User: The target is a DUF600 family protein from Xanthomonadaceae, and the binder is a 63-residue minibinder.

Target: MDRNELIARLGQLLVADPAVSDGLWDGYALIARYGDGALARRLSGFRYHDGAAAEAATPRDPAIGETFDALRTATLVPGKAPWDACVLRIRRDTGKIKVDFEYDEPEQWDITPDTLATVAERARPT

Starting binder: QFGFEFFTEDEEMALEGYTPEEIRAIKRARRRARRRAAARMSPAAVRRLARQYQRDFPDFWPR

Predicted structure:
Amino acid sequence: MDRNELIARLGQLLVADPAVSDGLWDGYALIARYGDGALARRLSGFRYHDGAAAEAATPRDPAIGETFDALRTATLVPGKAPWDACVLRIRRDTGKIKVDFEYDEPEQWDITPDTLATVAERARPT
Amino acid sequence: QFGFEFFTEDEEMALEGYTPEEIRAIKRARRRARRRAAARMSPAAVRRLARQYQRDFPDFWPR
């Protein structure tokens, strides 16, 4: 699949996922963080509604992670290292998906007990 | 159903006619606003978010 088909597939999988759909939301964000080695991937999802504090809403469908792996491969640029963090944002009112690839400072998306609130607010769709 | 458009933040602002200097200024302002919003979260809201996140990642325990 090409890049645009993979992004569209992610959108469809995410809006149907119970972690997203079972709560009130007007925005959703998924952070795909890749680390050392092929298996160091974490997907962290956050749901937003009416300006309230973010809620953790990590998707359950394993196809989402598989589709992200494919997206990372499909977005390889010859001569450039792959991105190590991606923030996918969905606005419910428009249905638009915005995708930001982080090559330079992927560690800003690392989630620890100390960074969780800041990272969730940084990911909030605008 | 959903319309899917693929843009980076920089590409979207460039399509709207912003110069590179304007884009940098807007991104700085957004970062500041997001830091302030996170700093305003009550301790109870932070703990609730951490508990929700830990359900998804059981090895994530705030210390």

Where does the binder sit?

Expert: Its N-terminal loop lies beside the target's G95 to I97 strand segment, helix 2 rests on target T118, E121 and R122, and helix 3 covers target F46, A56 and L116. All structures and outcomes here are computed predictions, with nothing measured.

User: How does the first trial, L49D in helix 3, fare?

Expert: It ranks lower than the start. Leucine nestles among target F46, E55, A56 and L116, whereas the variant cannot be placed reliably. A charge probably suits this largely hydrophobic patch poorly.

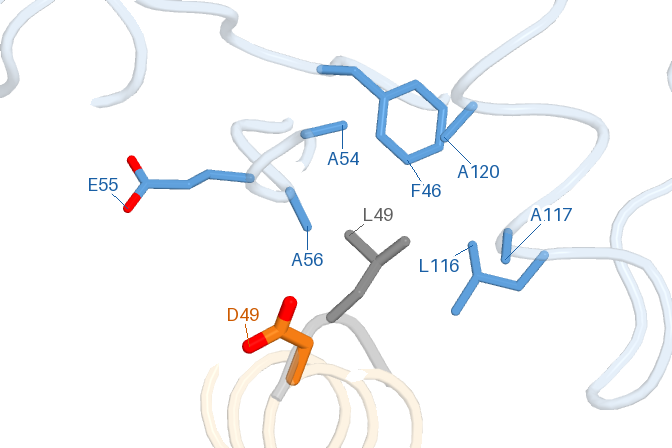
L49D overlaid on the earlier pose near target F46, A56 and L116, with the old side chain gray, the new orange and target residues blue. Only one of the repeated predictions is pictured each time, with dashes for its possible hydrogen bonds; only those that persist from model to model count as bonds in the text.

User: What about F4L in the N-terminal loop?

Expert: The ranking is about level, so the start stays. Phenylalanine touches target A8, G11 and I97. Leucine keeps only I97, which may be enough.

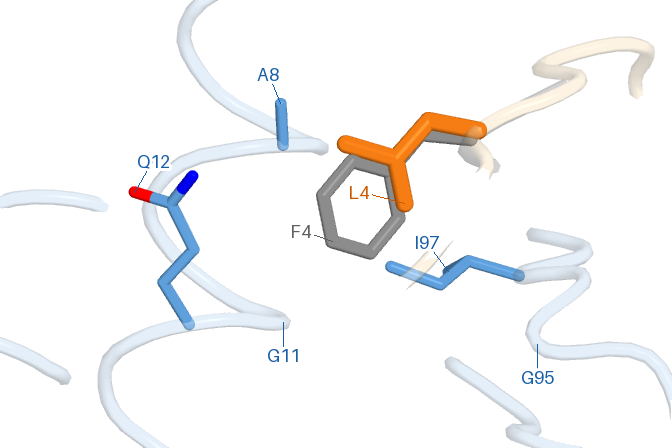
F4L beside target A8, G11 and I97.

User: And Y53P in helix 3?

Expert: That ranks lower. Tyrosine hydrogen-bonds to target S44 and lies against F46, A56, I111 and L116. With proline, no dependable pose emerges, plausibly because it lacks the aromatic ring and hydroxyl and strains the helix.

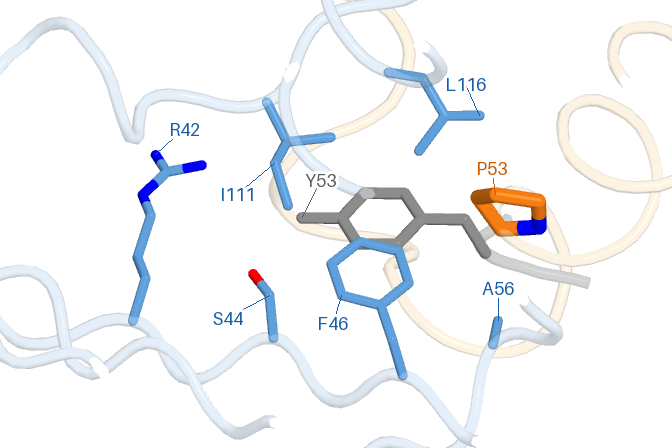
Y53P with target S44, F46, I111 and L116.

User: What do the loop mutations F2L+F60Q do?

Expert: They rank about the same and are not kept. Position 2 gives up target V15 and G95. Position 60 trades packing against target I111, T112, P113 and L116 for a hydrogen bond to R42, which may offset the losses.

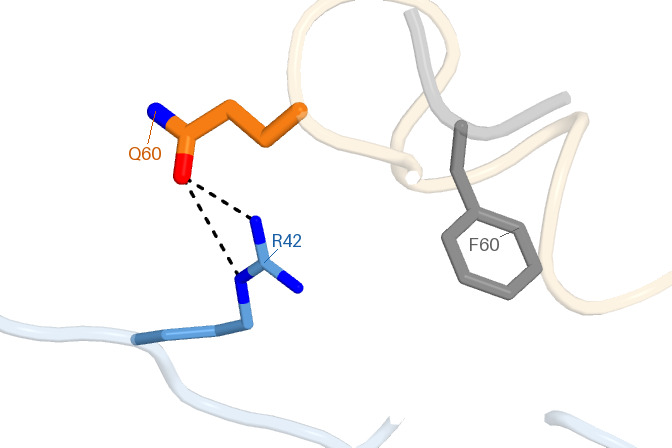
F60Q near target R42, with the old binder overlaid on the new pose.

User: How about F6G+F57H, also in loops?

Expert: This pair ranks far higher and becomes the running best. Glycine gives up packing on target I7 but hydrogen-bonds to R3 through its backbone. At 57, phenylalanine rests on target R42 and T58; histidine's polar ring keeps T58, touches S44 and hydrogen-bonds to the L43 backbone. Binder F2 also gains target W25 and I90, and binder G3 pairs with the target's G95 backbone. The N-terminal loop may settle better, but neither mutation can be credited alone.

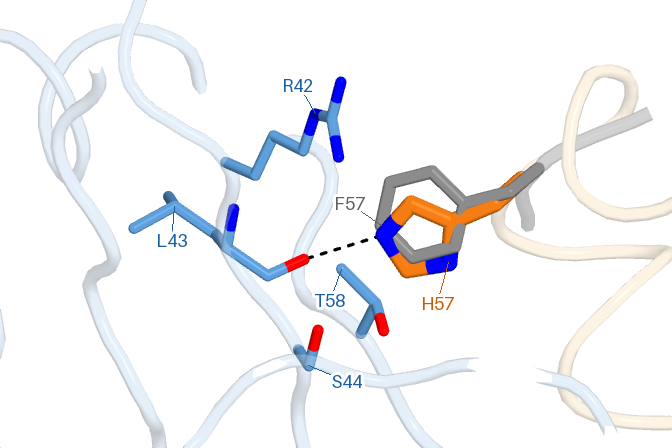
F57H among target R42, L43, S44 and T58.

User: What happens with K27R in helix 2?

Expert: It ranks lower. Lysine forms a salt bridge with target D100, while arginine finds no lasting partner. The charge is unchanged, so side-chain shape probably matters.

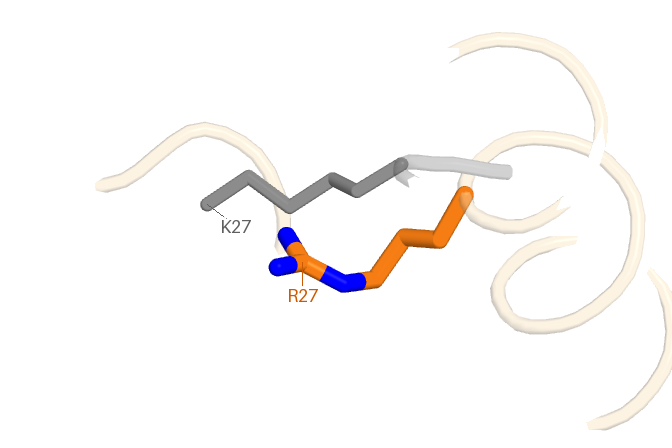
K27R, with the old binder superimposed on the new pose.

User: And A38N, further along that helix?

Expert: The design ranks far lower. Alanine fits against target A117, T118 and E121. Asparagine retains only E121, and binder R34 loses hydrogen bonds to the target backbone, suggesting that the larger side chain crowds this spot.

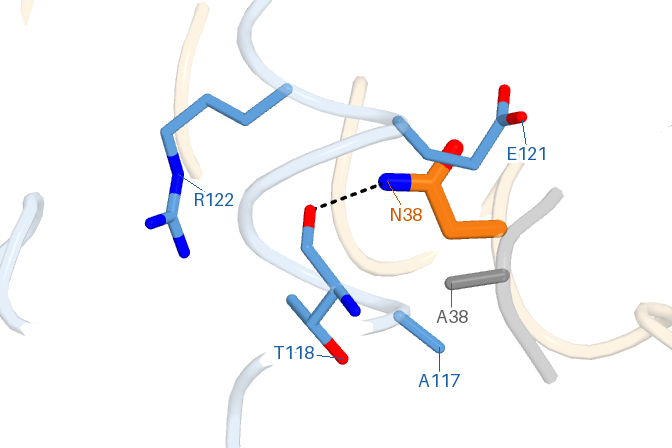
A38N facing target A117, T118 and E121.

User: Where does F2A+E11Q land?

Expert: Lower than the running best. Alanine loses the ring's contacts with target V15, W25, I90, R92 and G95, and glutamine in helix 1 loses the salt bridge to target R3. The pose shifts and binder G3's backbone pairing disappears. Either mutation could be responsible.

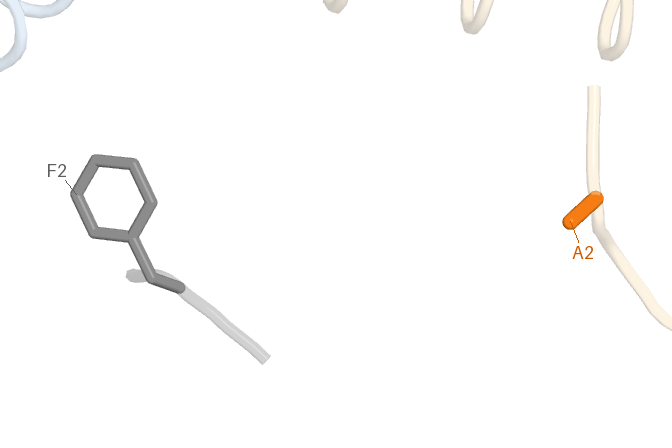
F2A, with the old binder laid over the new pose.

User: What about A38H+R48Y, in helices 2 and 3?

Expert: Together they rank far lower. Histidine adds a hydrogen bond to target T118 but loses alanine's contact with E121. Neither residue at 48 engages the target steadily, so crowding at 38 is plausible again, though not isolated.

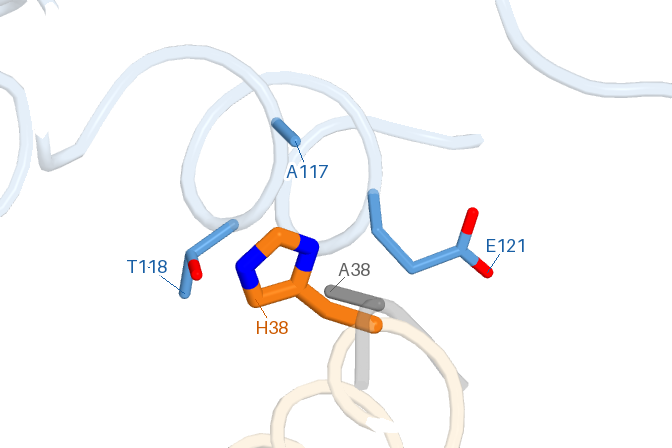
A38H beside target A117, T118 and E121.

User: How does F2V+D10L compare?

Expert: It ranks far lower. Leucine in helix 1 removes a negative charge near target D100, which might seem helpful. However, valine holds none of phenylalanine's contacts, and binder G3's backbone bonds vanish, perhaps outweighing any relief.

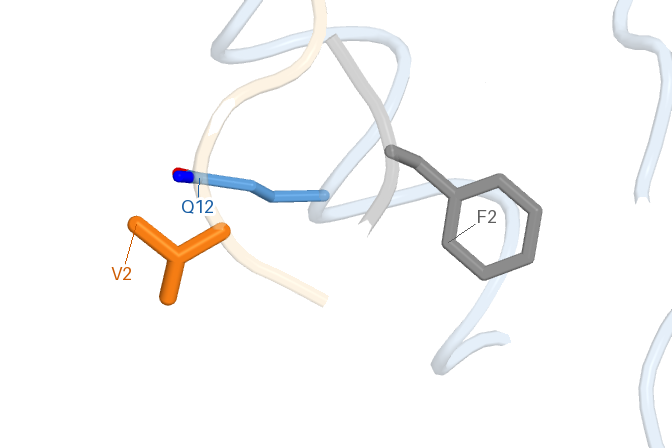
F2V near target Q12, with the old binder overlaid on the new pose.

User: And L49R?

Expert: This trial ranks far lower. Leucine's seat against target F46 and L116 gives way to an uncertain pose. Both charges fare poorly here, suggesting a need for a nonpolar side chain.

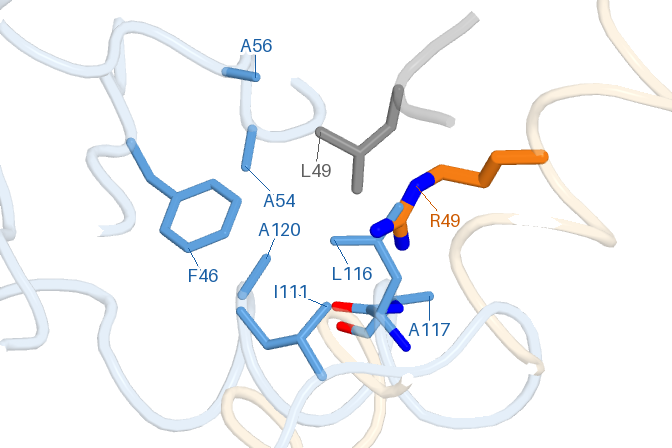
L49R overlaid on the earlier pose, with target F46, A56 and L116.

User: What does W61R do in the C-terminal loop?

Expert: It ranks higher and is carried forward. Tryptophan leans on target P113, which arginine only grazes, but binder R63 now reaches P113 and forms a salt bridge with target D114. The benefit may come indirectly, from a rearranged tail.

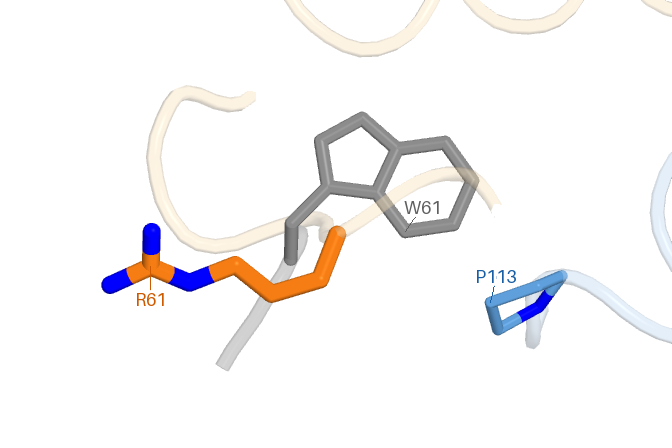
W61R next to target P113.

User: How about F2R+G6F?

Expert: The pair ranks far lower. Arginine leaves the patch around target V15, W25 and I90, while the restored F6 merely brushes target N4 and lacks glycine's bond to R3. Binder G3's pairing also goes, so the loop seems to loosen, through either mutation or both.

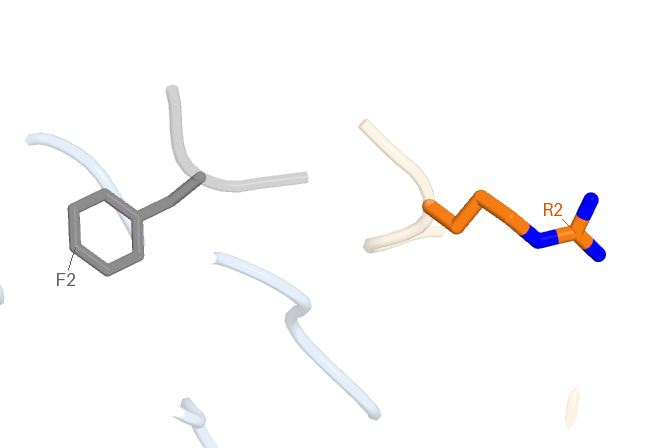
F2R, with the old binder placed on the new pose.

User: And D10H+R31P, in helices 1 and 2?

Expert: That ranks far lower. Histidine removes the like charge near target D100 but gains no stable contact, and proline keeps little of arginine's packing against target R122. Binder E9 also loses its salt bridge to target R89. Proline may distort helix 2, although position 10 could contribute.

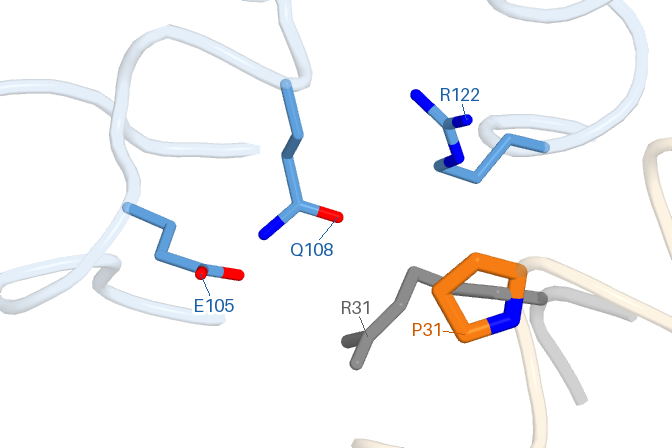
R31P with target E105, Q108 and R122.

User: What comes of G3L+R31D?

Expert: The ranking hardly moves, and the running best stands. Leucine preserves glycine's backbone bonds to target G95 and I97, which need no particular side chain in principle. Aspartate replaces packing against target R122 with a salt bridge to it, without evident net gain for the pair.

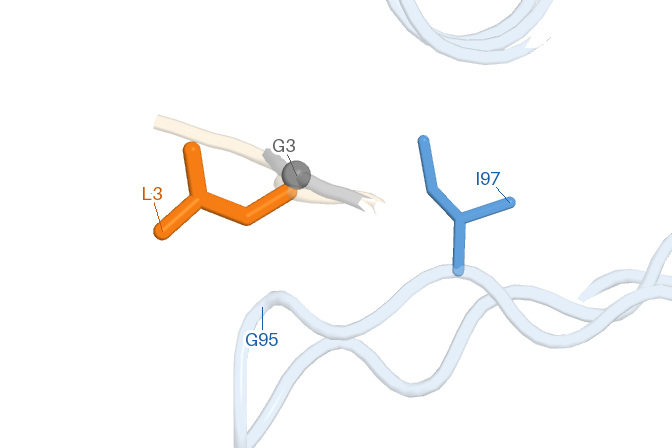
G3L alongside target G95 and I97.

User: How does E9Y in helix 1 fare?

Expert: It ranks higher and becomes the running best. Tyrosine keeps the backbone bond to target V99, gives up the R89 salt bridge and K98 contact, and lies against D100. A neutral ring may suit that acidic neighbor better than glutamate does.

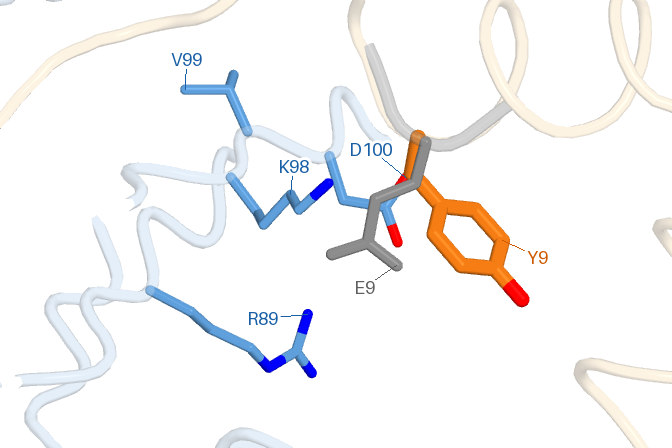
E9Y among target R89, K98, V99 and D100.

User: Which design is best overall?

Expert: The one carrying F6G+E9Y+F57H+W61R, which ranks far higher than the start and has a confidently predicted interface.

Its sequence: QFGFEGFTYDEEMALEGYTPEEIRAIKRARRRARRRAAARMSPAAVRRLARQYQRDHPDFRPR

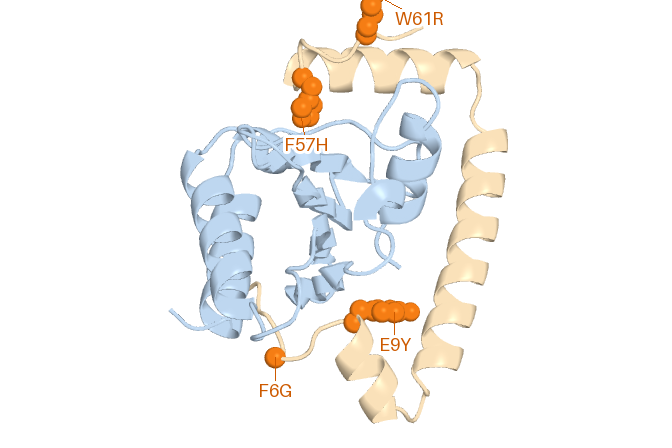
The final complex, with the target pale blue, the binder pale orange and side chains that differ from the start as orange spheres.

User: What does this target want from a binder?

Expert: The predictions favor hydrophobic L49 and aromatic, hydrogen-bonding Y53 against target F46 and L116, small A38 against target T118 and E121, and K27 opposite target D100. They also favor backbone pairing at binder positions 3 and 9, tyrosine at 9, arginine at 61, and G6 together with H57. Aromatic F2 appears valuable once it reaches target W25 and I90, though it is never mutated alone.

They disfavor charge at 49, larger side chains at 38, arginine at 27, and proline at 53 and possibly 31.